# Designing an antibody Fv against a phage protein

The target is a phage protein, or possibly one domain of it, and its binding site consists mostly of loops and neighbouring helices.

Target sequence: MNTQKQIALDAIELVRPAIERLFSRTNRQELHIVVMDPRLKPWESSFEEAVLVETSIGQPDAWTIPFDQLARKKAQQAWRDSQANINHQTAHPSSLRDDDVLYYGSFVYGNVVVACSGVQQWYDMLISGWIALAIEQLTINDYQLQKTNNPTQTYRREQ

Starting Fv: VH: QVQLVQSGAEVKKPGASVKVSCKASGYIDEYDLFHWVRQAPGQGLEWMGYIVPAAGIPKYAQNFQDRVTMTRDTSISTAYMELSRLRSDDTAVYYCARLSEVNPWRFEMYWGQGTTVTVSS VL: DIVMSQSPSSLSASVGDRVTITCKSSQSVSYSRYGKPKVAWYQQKPGKSPKLLIYWASNLASGVPDRFSGSGSGTDFTLTISSLQPEDFATYYCQQYRRPFTFGQGTKLEIK

Structure prediction before any mutation:
Amino acid sequence: MNTQKQIALDAIELVRPAIERLFSRTNRQELHIVVMDPRLKPWESSFEEAVLVETSIGQPDAWTIPFDQLARKKAQQAWRDSQANINHQTAHPSSLRDDDVLYYGSFVYGNVVVACSGVQQWYDMLISGWIALAIEQLTINDYQLQKTNNPTQTYRREQ
Amino acid sequence: QVQLVQSGAEVKKPGASVKVSCKASGYIDEYDLFHWVRQAPGQGLEWMGYIVPAAGIPKYAQNFQDRVTMTRDTSISTAYMELSRLRSDDTAVYYCARLSEVNPWRFEMYWGQGTTVTVSS
Amino acid sequence: DIVMSQSPSSLSASVGDRVTITCKSSQSVSYSRYGKPKVAWYQQKPGKSPKLLIYWASNLASGVPDRFSGSGSGTDFTLTISSLQPEDFATYYCQQYRRPFTFGQGTKLEIK
Repeated sequence: MNTQKQIALDAIELVRPAIERLFSRTNRQELHIVVMDPRLKPWESSFEEAVLVETSIGQPDAWTIPFDQLARKKAQQAWRDSQANINHQTAHPSSLRDDDVLYYGSFVYGNVVVACSGVQQWYDMLISGWIALAIEQLTINDYQLQKTNNPTQTYRREQ
Repeated sequence: QVQLVQSGAEVKKPGASVKVSCKASGYIDEYDLFHWVRQAPGQGLEWMGYIVPAAGIPKYAQNFQDRVTMTRDTSISTAYMELSRLRSDDTAVYYCARLSEVNPWRFEMYWGQGTTVTVSS
Repeated sequence: DIVMSQSPSSLSASVGDRVTITCKSSQSVSYSRYGKPKVAWYQQKPGKSPKLLIYWASNLASGVPDRFSGSGSGTDFTLTISSLQPEDFATYYCQQYRRPFTFGQGTKLEIK
């Protein structure tokens, strides 16, 4: 049985070749990725408790731009409002707060929330969407295997 | 041509504070840095710190850490630098400079016109 | 902090001369091993803000005459003015922007 954290890490590795192609296209080499735990909601836990995976590509110790803090802000806003930052900013501004970032780079697929910073906003969103979709599909695969191997089990188990 | 427009000259007494504004024309990109640099009469350029407007997070040069505050208002595309507990040796021209590196096709660096701050008793 | 050591501090030259100003960084200023160095050169005339001449060590900024050129790699960088014009008498600064900003101390270019 794979943990949700391990599934998220596997999803990032599945997407990594595409991320590296975007780095080559954009002459960028830095990215911070935040994946929220799809089972935790803003009314149940703090943002810090709800971060499932947080990882960097590149040399974070050399960053002048705080890609980690930018990605965290994007993730928190998307997790809070269950919508990608761009949808919030362009179509649903009634819930924007004074301290919300007005840049995008997150994606929400069902309950899976991913955000990135490091490339242009539209590529950060693309990467977030790839990872979010991959997480859910890898989760489905794990769940189907679990059901096949334990046919009397009526719920998903994870450690 | 893209411009950074700074607030006007100021005369201050020792112990006071000064707040200089820097308004950017056009769109502020997510990774833009707004640096503050000063130049005392007859001296070279001295870096004071920067703010990333998207994050609202500044970083200060160590010798200004305890006296400088850098903020921004993204709704009006304006960065601010406030220097407190002014001394006569803070007399200088204060510049803002905008650096944008997100676009791999172009490097963009723009300077404001400068704000003269005179500290005299 | 990355220290930028600029030389000479002042220089006298005549119109038409070739002028070279050097700048040395205390550590690498490249974005990556294969990326261009994050070094800029500025011209500043009295009472004016600095004007960008060169970025990424060797790229000419828009509207800057092609008599200006930049070169260098690793930690050693140069600004060259191939044929000095009357409007080129100014103070010149090198600057790194890899890890915040650090400026060289400046080179005052004066008419002989």

The site includes a polar stretch from Thr26 to Glu30, a hydrophobic patch around Ile65, Phe67 and Leu70, and the nearby Tyr103, Gly118, Val119 and Asp124. All structures and binding outcomes here are computed estimates, not measurements.

Binder residues are marked HC (heavy chain) or LC (light chain) and numbered sequentially along each chain; unmarked residues are the target's. Each mutant is built on and compared with the reference, the best design so far.

## 1. HC N103D

The HC N103D mutant is predicted to bind about as well as the starting design. HC Asn103, in CDR-H3, only grazes Gln120, whereas the aspartate forms a salt bridge with Arg28. Losses elsewhere, including the hydrogen bond from HC Glu30 to Ser117, may offset that gain. The reference stands.

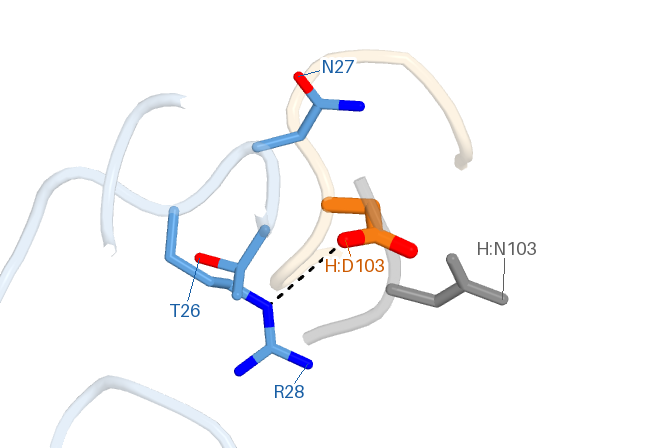
HC N103D near Thr26, Asn27 and Arg28, with the old binder overlaid on the new pose (old side chain gray, new orange, target blue). Here and below, any dashes link polar atoms that lie close in one sampled model; the text counts only contacts that most of the models share.

## 2. HC Y31N + LC S32R

Following HC Y31N + LC S32R, the modelled complex is less stable. HC Tyr31, in CDR-H1, lies against Ile65, Phe67, Leu70 and Gly118, and hydrogen-bonds to Asp124 and the backbones of Gly118 and Val119. Asparagine retains only the Val119 bond. LC Ser32 brushes Gln29, and arginine finds no lasting partner. The missing ring is the likelier cause, though the swaps are not separated. Neither is kept.

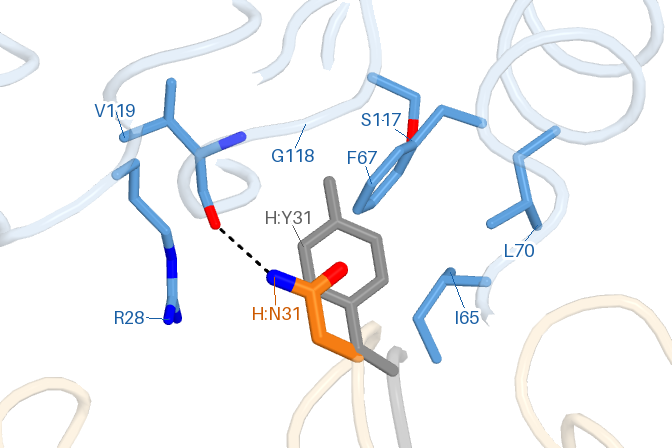
HC Y31N among Ile65, Phe67, Leu70, Gly118 and Val119.

## 3. HC P104S

HC P104S improves predicted binding. HC Pro104 rests on Thr26, while serine makes a backbone-to-backbone hydrogen bond with Asn27, contacts Arg28, and bonds to Glu30 and the Gln29 backbone. Nearby, HC Glu101 gains a salt bridge with Arg28. Serine offers a backbone NH and a hydroxyl that proline lacks, which plausibly suits this polar loop. This mutant becomes the reference.

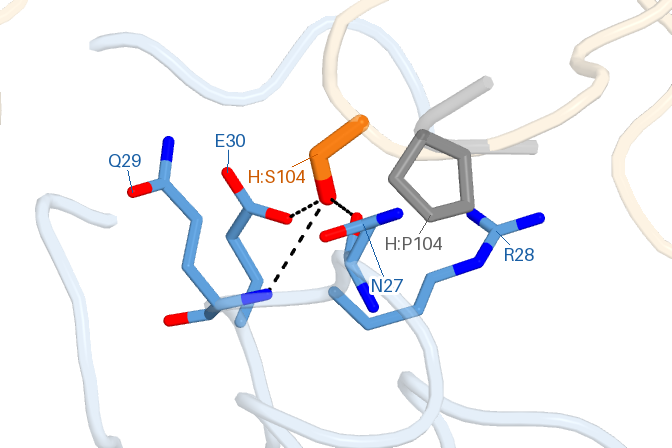
HC P104S beside Asn27, Arg28, Gln29 and Glu30, with the old binder overlaid on the new pose.

## 4. HC L33F

Given HC L33F, binding is expected to be greatly diminished. HC Leu33 touches both Thr64 and Ile65, but phenylalanine reaches only Ile65, and HC Glu101 loses its hold on Arg28 and Ile65. The larger, rigid ring may push CDR-H3 out of place. Leucine stays.

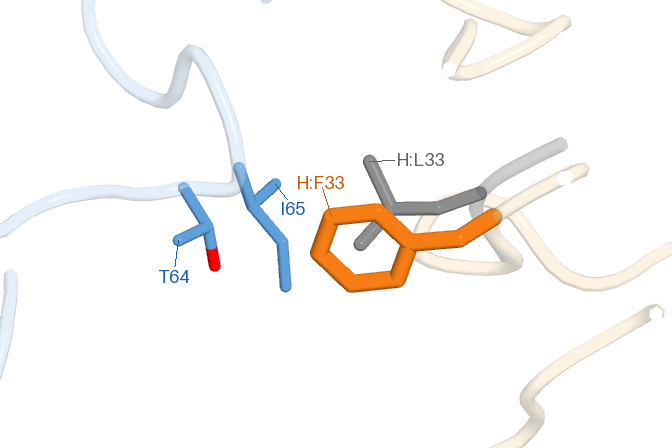
HC L33F next to Thr64 and Ile65.

## 5. HC E30Y + HC L33Y

Predicted binding under HC E30Y + HC L33Y is severely impaired. In the reference, HC Glu30 pairs with Lys74 and leans on Tyr103, while HC Leu33 meets Thr64 and Ile65. The mutant cannot be placed reliably, so its contacts offer no explanation. Crowding at HC position 33 would fit the phenylalanine result, but either swap could contribute. Both are dropped.

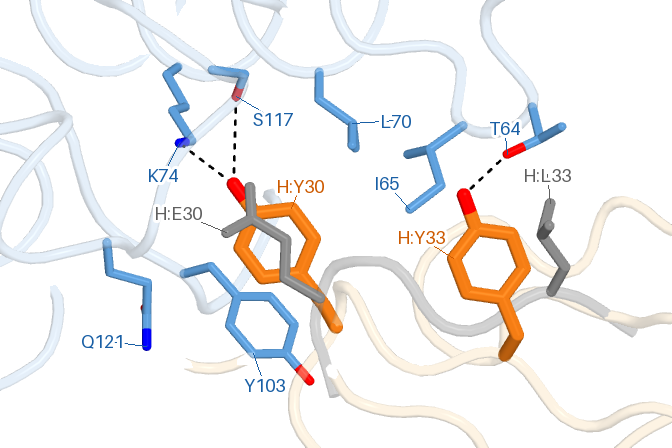
HC E30Y + HC L33Y with Thr64, Ile65, Lys74 and Tyr103.

## 6. HC E101Y + LC Y97N

HC E101Y + LC Y97N is predicted to be roughly neutral relative to the reference. HC Glu101 has a salt bridge with Arg28 and touches Ile65; tyrosine instead lies against Arg28, Ile65 and Phe67 and hydrogen-bonds to Glu30. LC position 97 only skims Thr64 either way, and HC Tyr50 loses its Thr64 contacts. Gains and losses appear to balance, and the reference is unchanged.

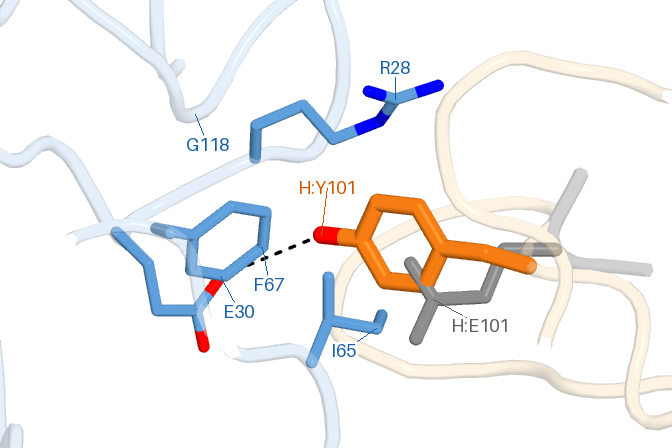
HC E101Y with Arg28, Glu30, Ile65 and Phe67.

## 7. HC Y31V + HC I57T

The HC Y31V + HC I57T mutant is predicted to bind worse. Valine preserves the contacts of HC Tyr31 with Ile65 and Phe67, but is too short for the rest and has no hydroxyl. In CDR-H2, HC Ile57 rests against Gln69 and Lys73, which threonine exchanges for a hydrogen bond to Gln69. Either loss of packing may matter, and neither swap is retained.

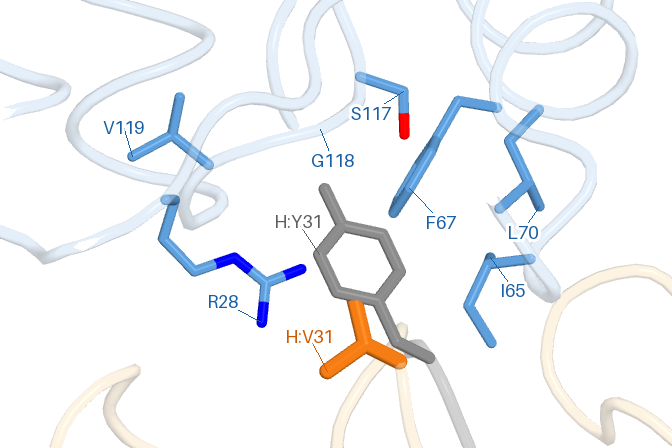
HC Y31V facing Ile65, Phe67, Leu70 and Gly118.

## 8. HC Y50W + HC N103G

Following HC Y50W + HC N103G, the complex is computed to be less stable. Tryptophan still touches Thr64 but lacks the hydrogen bond that HC Tyr50 makes to its backbone. Glycine gives up the contact of HC Asn103 with Asn27 and scarcely reaches Arg28. HC Glu101 also loses its salt bridge and HC Ser104 its Asn27 bond, so glycine may loosen CDR-H3, although its effect is not isolated. The reference stands.

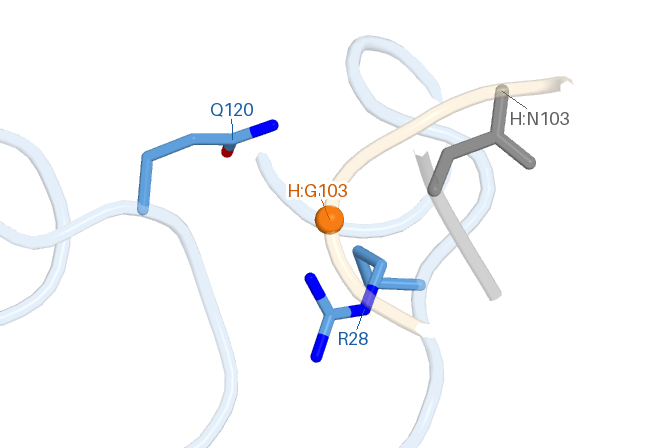
HC N103G near Arg28 and Gln120, with the old binder overlaid on the new pose.

## 9. HC E30Q + HC N103D

HC E30Q + HC N103D improves modelled binding. HC Glu30 pairs with Lys74 but sits close to the like-charged Asp124. Glutamine gives up the salt bridge, stays against Tyr103 and hydrogen-bonds to the Val119 backbone. HC Asp103 keeps the asparagine's contact with Asn27 and adds a hydrogen bond to it.

Relief of charge repulsion is a plausible reason. However, the earlier neutral result for HC N103D comes from a loop still containing HC Pro104, so neither swap can take sole credit. Both enter the reference.

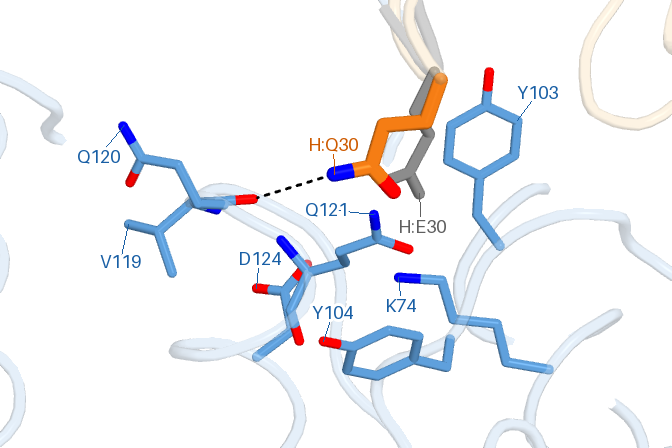
HC E30Q among Lys74, Tyr103, Val119 and Asp124.

## 10. HC D29T

Given HC D29T, much weaker binding is expected. Aspartate and threonine both make only glancing contact with Tyr103, so direct contacts do not explain the drop. HC Tyr31 loses its packing with Ile65 and Leu70 and its bond to Gly118, suggesting that HC Asp29 helps shape CDR-H1. Aspartate stays.

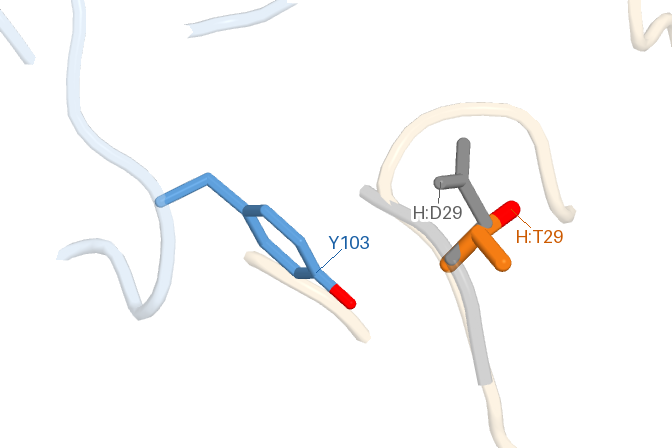
HC D29T beside Tyr103.

## 11. HC D103K

Under HC D103K, predicted binding is sharply impaired. HC Asp103 touches and hydrogen-bonds to Asn27, whereas lysine settles on no target residue. The adjacent HC Ser104 loses its Asn27 bond and Arg28 contact. A long, positive side chain is probably a poor match so near Arg28. The swap is discarded.

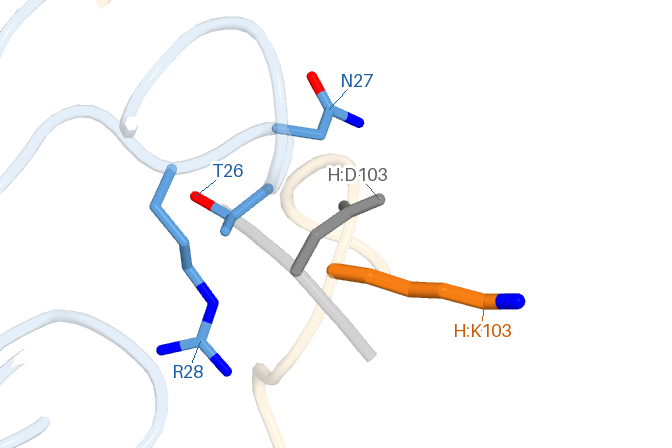
HC D103K near Thr26, Asn27 and Arg28.

## 12. HC Y31H

Relative to the reference, HC Y31H is predicted to be detrimental to binding. Histidine retains packing with Ile65, Phe67, Gly118 and Val119, but loses Arg28, Leu70 and the tyrosine's hydrogen bonds. New bonds from HC Gln30 to Lys74 and Asp124 apparently do not compensate. A ring alone seems insufficient without the reach of the hydroxyl, and tyrosine stays.

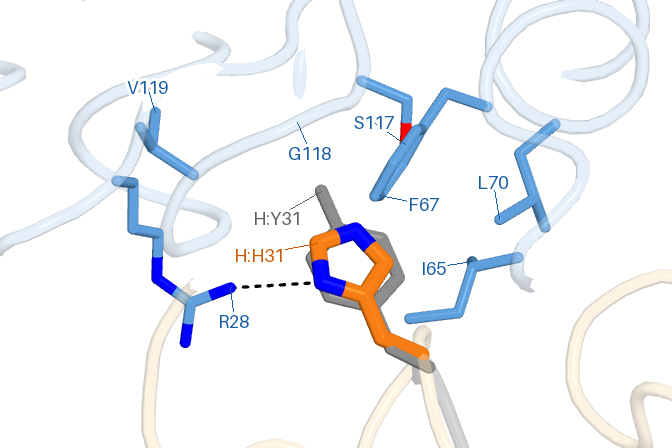
HC Y31H among Ile65, Phe67, Gly118 and Val119.

## 13. HC Q30W + HC A54M

The HC Q30W + HC A54M mutant is expected to bind far worse. HC Gln30 and HC Ala54 both sit against Tyr103, and the glutamine also bonds to the Val119 backbone. No dependable bound structure emerges for the mutant. Two larger side chains may overcrowd Tyr103, but their separate effects are unknown. Neither is kept.

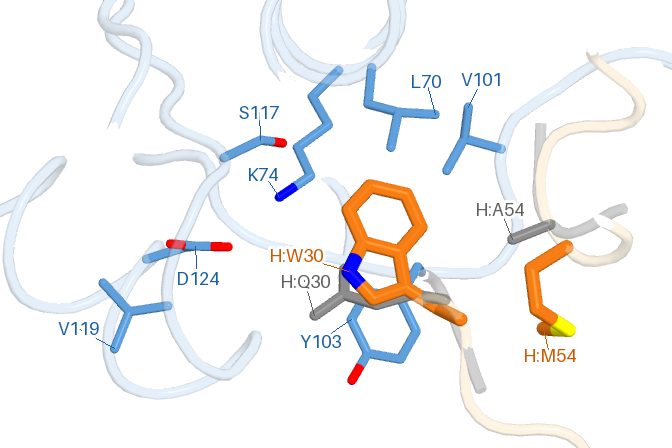
HC Q30W + HC A54M with Leu70, Lys74, Tyr103 and Val119.

## 14. HC Y31D

Following HC Y31D, the modelled complex is far less stable. Its geometry is too uncertain to assign contacts. Aspartate removes the ring that covers Ile65, Phe67 and Leu70, and would presumably bring a negative charge toward that hydrophobic patch and Asp124. The reference is unchanged.

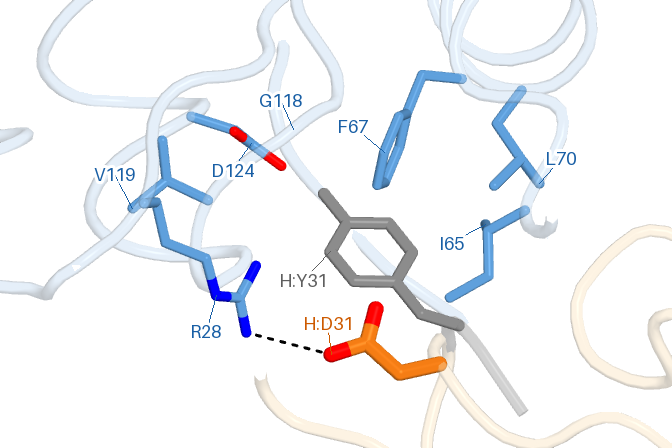
HC Y31D with Ile65, Phe67, Leu70 and Asp124.

## 15. LC R33S + LC R98T

LC R33S + LC R98T impairs predicted binding. LC Arg33 forms a salt bridge with Glu20 and bonds to the Gln29 backbone; serine engages only Gln29. LC Arg98 holds Asp61 through a salt bridge and a bond to its backbone, and touches Ala62; threonine keeps only Ala62. The short, neutral side chains probably suffer from losing these charge pairs, though their shares are unresolved. Both arginines stay.

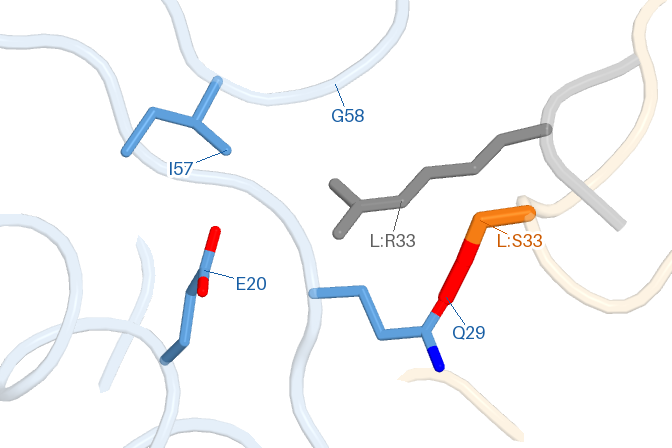
LC R33S near Glu20, Gln29, Ile57 and Gly58.

## The best design and what the target favors

The best design carries HC E30Q + HC N103D + HC P104S. It is predicted to bind better than the starting Fv, with a confidently modelled interface.

Final Fv: VH: QVQLVQSGAEVKKPGASVKVSCKASGYIDQYDLFHWVRQAPGQGLEWMGYIVPAAGIPKYAQNFQDRVTMTRDTSISTAYMELSRLRSDDTAVYYCARLSEVDSWRFEMYWGQGTTVTVSS VL: DIVMSQSPSSLSASVGDRVTITCKSSQSVSYSRYGKPKVAWYQQKPGKSPKLLIYWASNLASGVPDRFSGSGSGTDFTLTISSLQPEDFATYYCQQYRRPFTFGQGTKLEIK

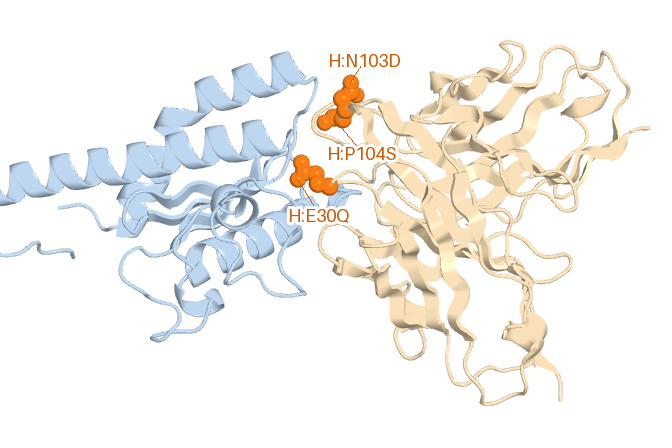
The final complex, with the target pale blue, the binder pale orange and side chains that differ from the start as orange spheres.

The predictions favor tyrosine at HC position 31, where its ring covers Ile65, Phe67 and Leu70 and it hydrogen-bonds to Gly118, Val119 and Asp124. Around it, they favor HC Asp29, apparently for loop shape, and leucine over an aromatic at HC position 33. Neutral HC Gln30 near Asp124 is favored in combination with HC Asp103.

Against the Asn27 to Glu30 loop, the predictions favor compact hydrogen-bonding residues: HC Asp103 and especially HC Ser104, the only swap to help on its own. HC position 101 seems to accept glutamate or tyrosine against Arg28. Long, positive side chains at LC positions 33 and 98 complement Glu20 and Asp61.

The predictions argue against shortening HC Tyr31, above all to aspartate, and against lysine at HC position 103. Paired swaps also caution against added bulk at HC positions 30 and 54, and against HC Trp50 together with HC Gly103.